# A minibinder against DNA-deoxyinosine glycosylase

The starting design is a helical minibinder of 65 residues that sits over a short helix and the neighbouring loops of its target, DNA-deoxyinosine glycosylase from Pseudomonadota. All structures and binding effects described here are computed rather than measured.

Target sequence: MRTRAPTSLLQGLTPIANPDAKVLILGSMPGAASLVAGQYYAHPQNRFWPFMGELVGALPSLTYPERVARLAGAGIAVWDVIGRCRREGSLDSAIRDVEVNDFTGFLTTHMSVRTLLFNGIKAEATFARLVMPTLHEHGLAGRLRYRRLPSTSPANASQPATMKLAAWREALAEARVVPAHP

Starting binder: PRSERERFLASLNPQERRRAEILKRVFREDPESSGLSPEELEELVELQRANPELAARLVRFFLNE

Predicted structure:
């Protein structure tokens, strides 16, 4: 009898976007709850949907399709940096074969996107390392403004939720998808 | 007779029950500090790929707890 060595082929989610999206929010890769649910930010302790409820009316009490419609209708797109990867062995350091999403394709089909907002440091660092060179090669990097936001993950509990929400509101207001004042 | 909740759990075969237990841990613990092994993550990925309707039911089941 033979067992396969443990490997995980992880595939991210398709983006939330209308063609007229103005801002793209990026995580690094969906967490386990989101992968199983097939839904962005599905872990019940993640603050993303409470924040989007406050900011654009995508209330956590709505169904996921309704939340997606409110988010996309506000001009907000959502994706992740990593589209596929393979995890080998029992350690996270064994993540291999990282394949980033096709940002060149996305940006050419979503011409109104001018702002990328990174949900946390990992998303920003991965994008800078693996995506920015391709965007420079295709002349797309200069079109965009980039900003890192405090992570909505519950593991990042060092800031009060109200301070995180204020940062998210400020960034979305600068991208002109929400009002500047609450 | 059992509650609808108990009947749903009883309907799961052993593999499905194992995957449900892993998923319960995901929804109860901090995702970034989760102790999921690669084998446990594979079970969840395969659940979503092979039976997305069951995955959706299990997600709703644990969100309502």

Binder residues Leu23 on helix 2, Leu44 and Gln48 on helix 3, and Val59 on helix 4 converge on target Val36. The end of helix 2 and the following loop reach target His43, Pro44 and Ser153 to Ala155, while the beginning of helix 3 faces the target's N-terminal segment. Below, residues belong to the binder unless marked as the target's. Each variant is built on and compared with the baseline, the best design so far.

## The loop after helix 2 and the helical face

P31L replaces a loop proline that rests against target His43 and Pro154. With this substitution, the modelled complex appears less stable than the baseline, so proline stays. The variant cannot be placed reliably, but the ring may both shape the loop and fit against the two target rings.

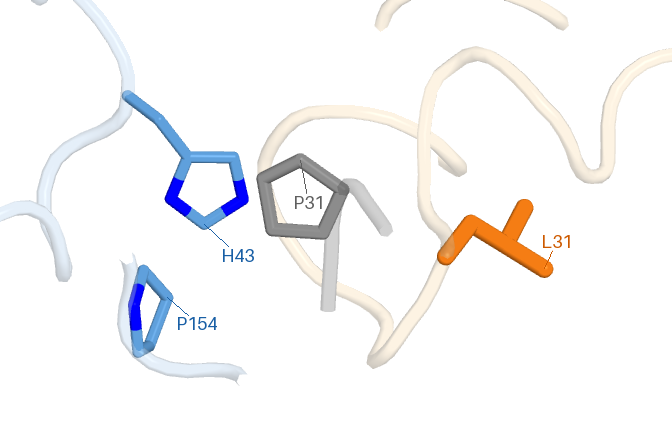
P31L overlaid on the earlier design's pose near target His43 and Pro154, with the old side chain gray, the new one orange and target residues blue. Each close-up shows one of several predicted models, with close polar atoms joined by dashes; the text counts only contacts that most of the models share.

E42A/V59I changes Glu42, which forms a salt bridge with target Arg4, and Val59, which contacts target Val36 and Ala37. Predicted affinity declines, and the pair is dropped. No dependable binding geometry emerges. Losing the charge could be responsible, as could the shape of isoleucine.

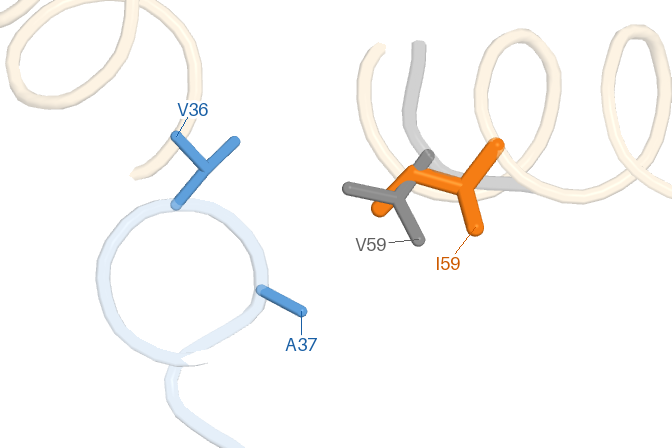
V59I beside target Val36 and Ala37.

D30P/L41M/A56L alters loop residue Asp30, which touches target Ala155; Leu41 on helix 3, which touches target Leu10; and Ala56 on helix 4, which has no lasting contact. Predicted binding improves, and this becomes the baseline. Met41 lies against target Ala32, while Pro30 only grazes target His43 and Gln45, and Leu56 brushes target Gln39. A stiffer loop, a more adaptable methionine or extra nonpolar surface could each contribute.

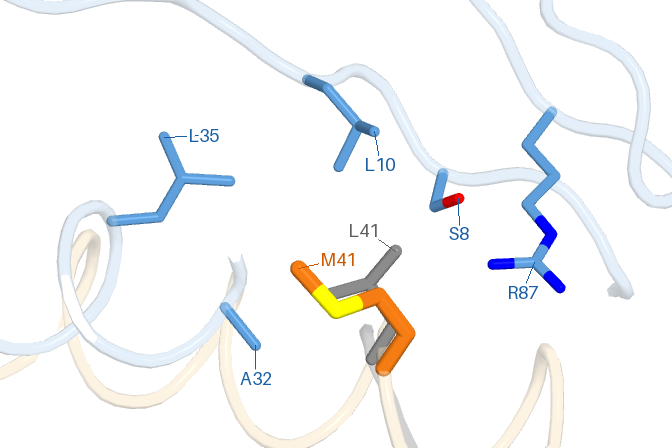
L41M among target Ser8, Leu10, Ala32, Leu35 and Arg87.

## Helices 2 and 3

E42T/L44W replaces Glu42, now against target Ser8, and Leu44, which covers target Val36. The variant shows a large loss in computed affinity and is set aside. Its position on the target is uncertain. Tryptophan may be too bulky where the helices converge, although the threonine could share the blame.

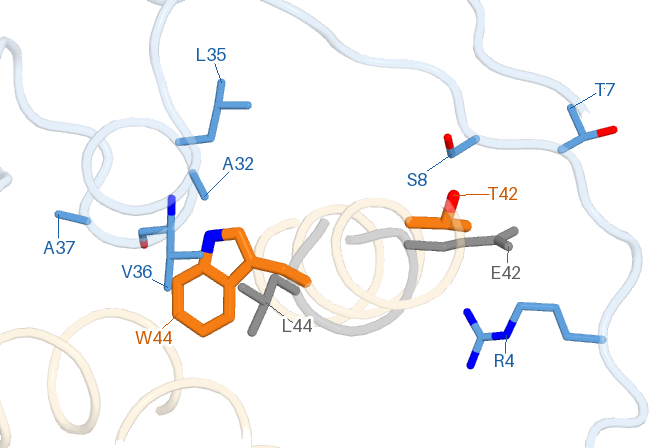
E42T/L44W overlaid on the earlier pose, with target residues including Arg4, Ser8 and Val36.

F27Y/E32V/P38K changes Phe27, which contacts target Ala33 and Pro44; Glu32, beside target Ala155; and Pro38, against target Gly89 and Ser90. Predicted binding goes down sharply, and the baseline stands. With no trustworthy model of the complex, the effects of a new hydroxyl, a lost carboxylate and a lysine in place of proline cannot be told apart.

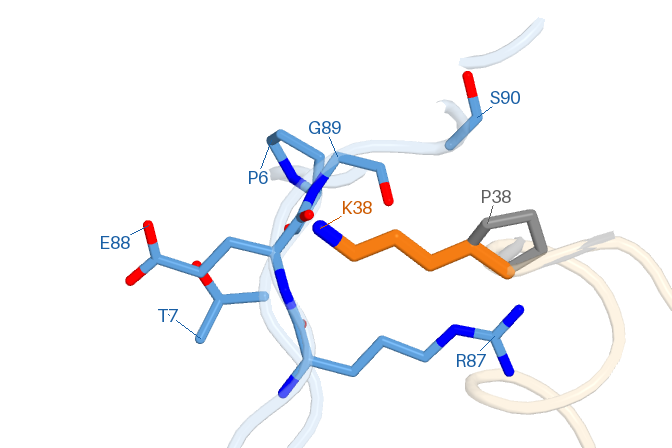
P38K overlaid on the earlier pose near target Pro6, Thr7 and Arg87 to Ser90.

## Helix 4

L63A shortens a leucine that leans on target Pro44. The modelled complex appears far more stable, and the alanine is carried forward. Ala63 still touches that proline, while Ala55 now meets target Val36 and Leu56 meets target Ala37. The backbone hydrogen bond from Glu29 to target His43 is lost. The likely explanation is that leucine props helix 4 away from the surface, whereas a methyl group lets it settle along its length.

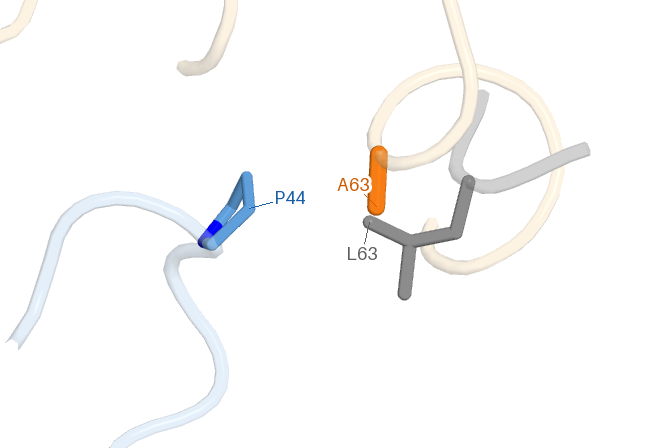
L63A next to target Pro44.

A55W/V59L replaces Ala55, newly against target Val36, and Val59, which spans target Val36 and Ala37. Expected affinity declines steeply, so neither is kept. No reliable arrangement is found. An indole may not fit where a methyl group already reaches the target, but its effect is not separated from that of the leucine.

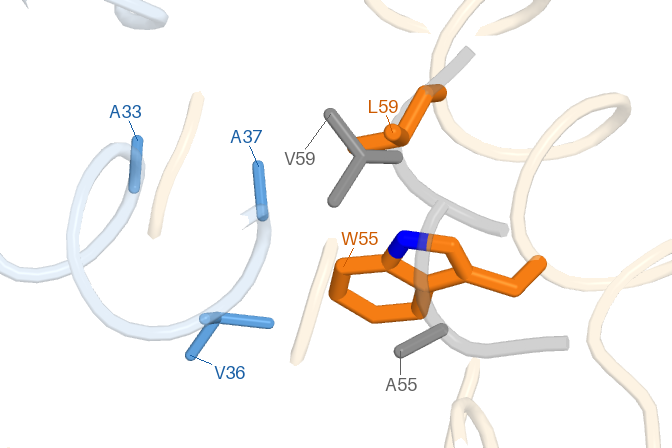
A55W/V59L facing target Ala33, Val36 and Ala37.

## Around target Val36 and Ala37

L23F/E42D/L44F puts aromatic rings in place of two leucines on target Val36 and shortens Glu42, which touches target Ser8. Predicted binding deteriorates greatly, and the baseline is unchanged. The binder has no well-defined placement. Crowding around the target valine is plausible, though the shorter acid may also matter.

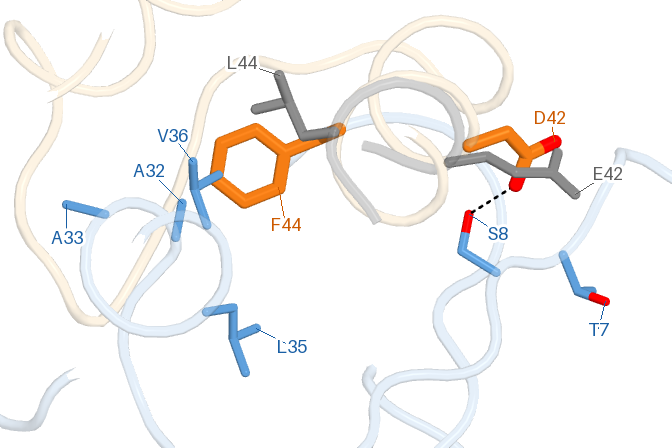
E42D/L44F with target residues including Ser8, Ala32, Leu35 and Val36.

L44Q exchanges one of those leucines on target Val36 for a polar side chain of similar size. The result is a large loss in computed affinity, and leucine stays. Gln44 still touches the valine, but Ala55 and Leu56 lose their contacts, and Val26 loses its backbone hydrogen bond to target His43. Glu29 regains its bond to that histidine, Val45 reaches target Leu35, and Gln48 reaches target Ala37, evidently without compensating. An amide is probably a poor partner in this nonpolar cluster, and it appears to disturb the seating of helix 4.

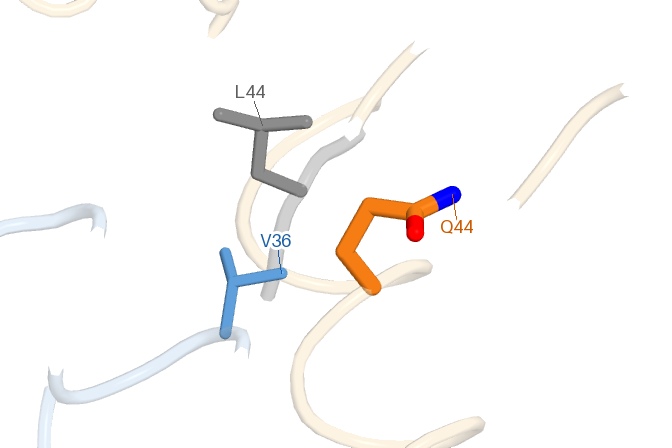
L44Q against target Val36.

L56Q makes the same exchange at Leu56, which lies on target Ala37. Predicted binding goes down by a wide margin, and the substitution is discarded. Gln56 hardly reaches the alanine, although Glu29 recovers its backbone bond to target His43 and Glu32 touches target Ala155 again. This single change suggests that nonpolar packing at position 56 matters in its own right.

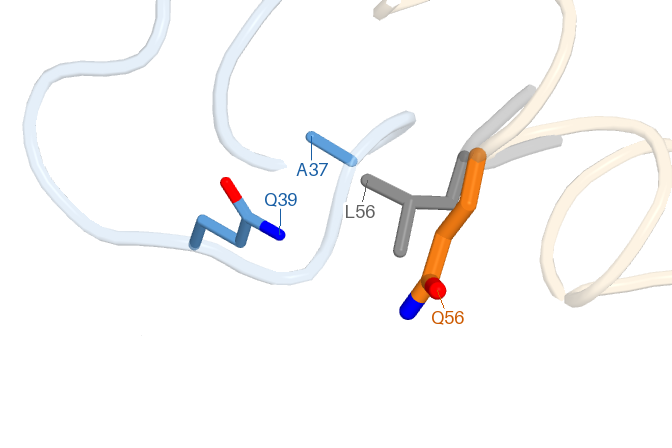
L56Q near target Ala37 and Gln39.

P30D/M41L/L56A restores three starting residues while retaining Ala63. In the baseline, Pro30 has no persistent contact, Met41 touches target Ser8, Leu10 and Ala32, and Leu56 touches target Ala37. The modelled complex appears much less stable, so the baseline holds. Asp30 skims target Ala155, Leu41 contacts target Leu10 and Arg87, and Ala56 makes no lasting contact. Losing the leucine at 56 is a likely contributor, given L56Q, but the other reversions may add to the cost.

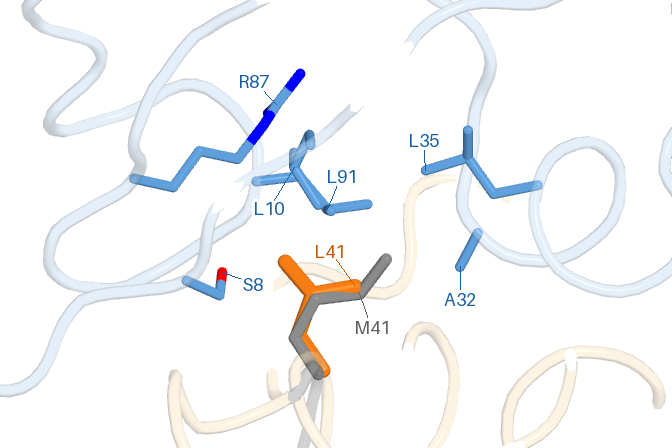
M41L among target residues including Ser8, Leu10, Ala32 and Arg87.

## The target helix and its flanking loops

F27V/Q48R changes Phe27, against target Ala33 and Pro44, and Gln48, against target Val36. Predicted affinity improves, and both enter the baseline. Val27 keeps the proline contact and makes a backbone hydrogen bond to target His43. Glu29 also bonds to that histidine again, and Glu32 returns to target Ala155.

Arg48 still lies against target Val36 and adds hydrogen bonds to the backbone of target Val36 and Ala37. Carbonyls at the end of a helix are natural partners for arginine, and the smaller Val27 may let the binder loop draw closer. Either substitution, or both, could account for the gain.

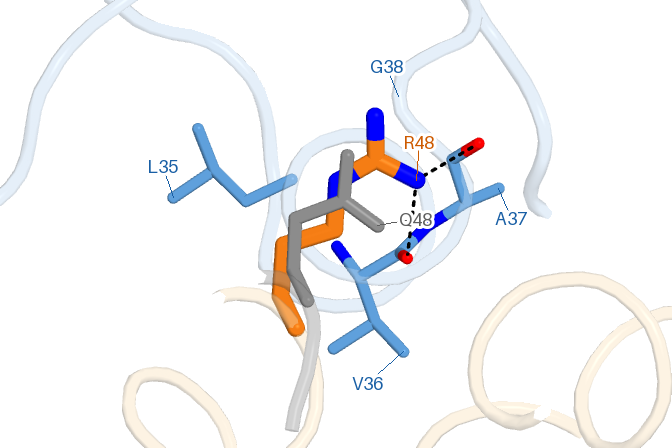
Q48R beside target Leu35, Val36, Ala37 and Gly38.

L36P replaces the binder's Leu36, a loop residue in only glancing contact with target Ala32, Gly89 and Ser90. Predicted binding deteriorates, and leucine is retained. Pro36 rests against target Ala32, and Met41 gains a contact with target Leu35, so the contacts do not explain the decline.

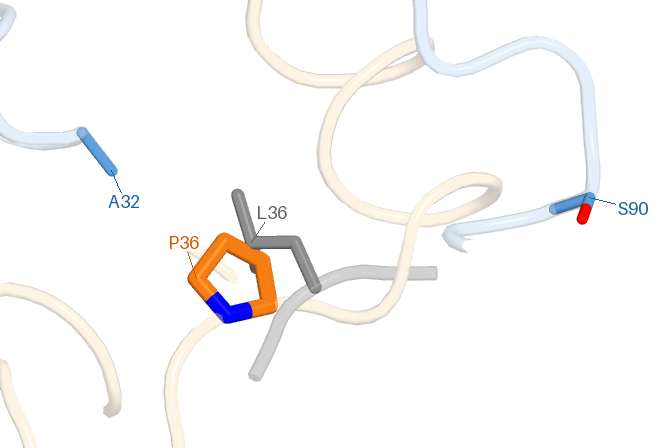
L36P near target Ala32 and Ser90.

R28Y/P30M/V59Y alters Arg28, which brushes target Gln45; Pro30, which lightly touches target His43 and Gln45; and Val59, on target Val36 and Ala37. Computed affinity is essentially unchanged, and the baseline is kept. Tyr28 has no lasting contact, Met30 gains a backbone hydrogen bond to target His43 as Glu29 loses its own, and Glu39 meets target Pro6. Tyr59 contacts target Ala37 and Ala42 and hydrogen-bonds to the latter's backbone. Gains and losses may cancel, and in this combination position 59 appears to accommodate a large ring.

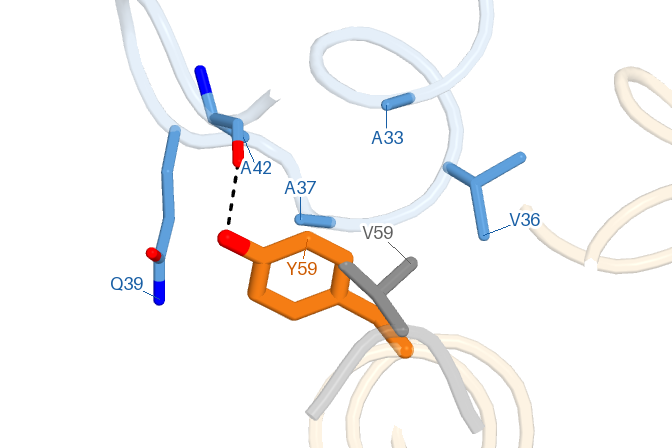
V59Y with target Ala33, Val36, Ala37, Gln39 and Ala42.

S37T/L44F changes loop residue Ser37, which just reaches target Ser90, and Leu44 on target Val36. Predicted binding falls a long way, and the pair is not adopted. The complex cannot be modelled with confidence. The result fits the idea that aromatic rings suit position 44 poorly, though none is tested there alone.

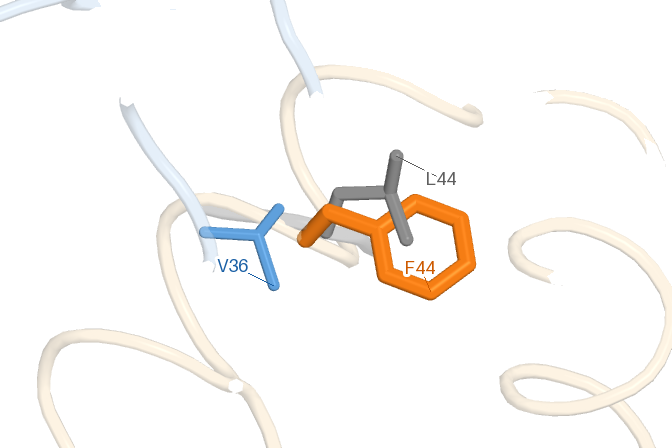
L44F overlaid on the earlier pose beside target Val36.

## What this target wants from a binder

The best design carries F27V/D30P/L41M/Q48R/A56L/L63A. It is predicted to bind far better than the starting design, and its interface is modelled with confidence.

Final binder: PRSERERFLASLNPQERRRAEILKRVVREPPESSGLSPEEMEELVELRRANPELALRLVRFFANE

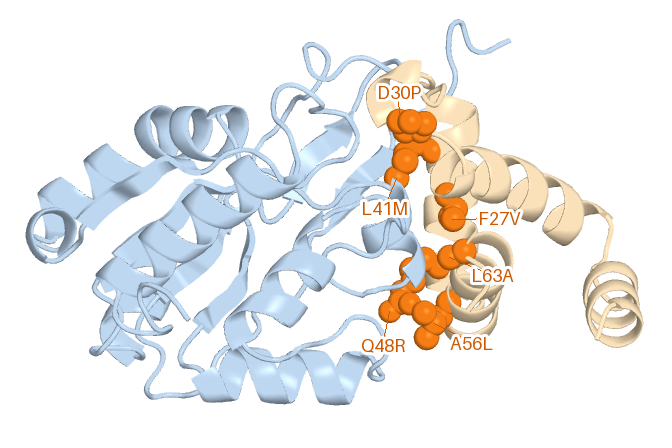
The final complex, with the target pale blue, the binder pale orange and side chains that differ from the start as orange spheres.

The predictions favor a close aliphatic shell around target Val36 and Ala37, supplied by Leu23, Leu44, Ala55, Leu56 and Val59. The clearest evidence, from single substitutions, supports leucine over glutamine at 44 and 56, a small alanine at 63 against target Pro44, and proline at 31 against target His43 and Pro154. Combined substitutions also support methionine at 41 near target Leu10 and Ala32, arginine at 48 at the end of the target helix, and valine at 27, in a stretch that makes backbone hydrogen bonds to target His43.

The predictions argue against polar amides at 44 and 56 and proline at 36. Less certainly, since these changes always come with others, they disfavor aromatic rings at 23, 44 and 55 and the replacement of Glu42. Overall, they favor side chains sized to let helices 2, 3 and 4 rest on the target together, even where that means choosing a smaller residue.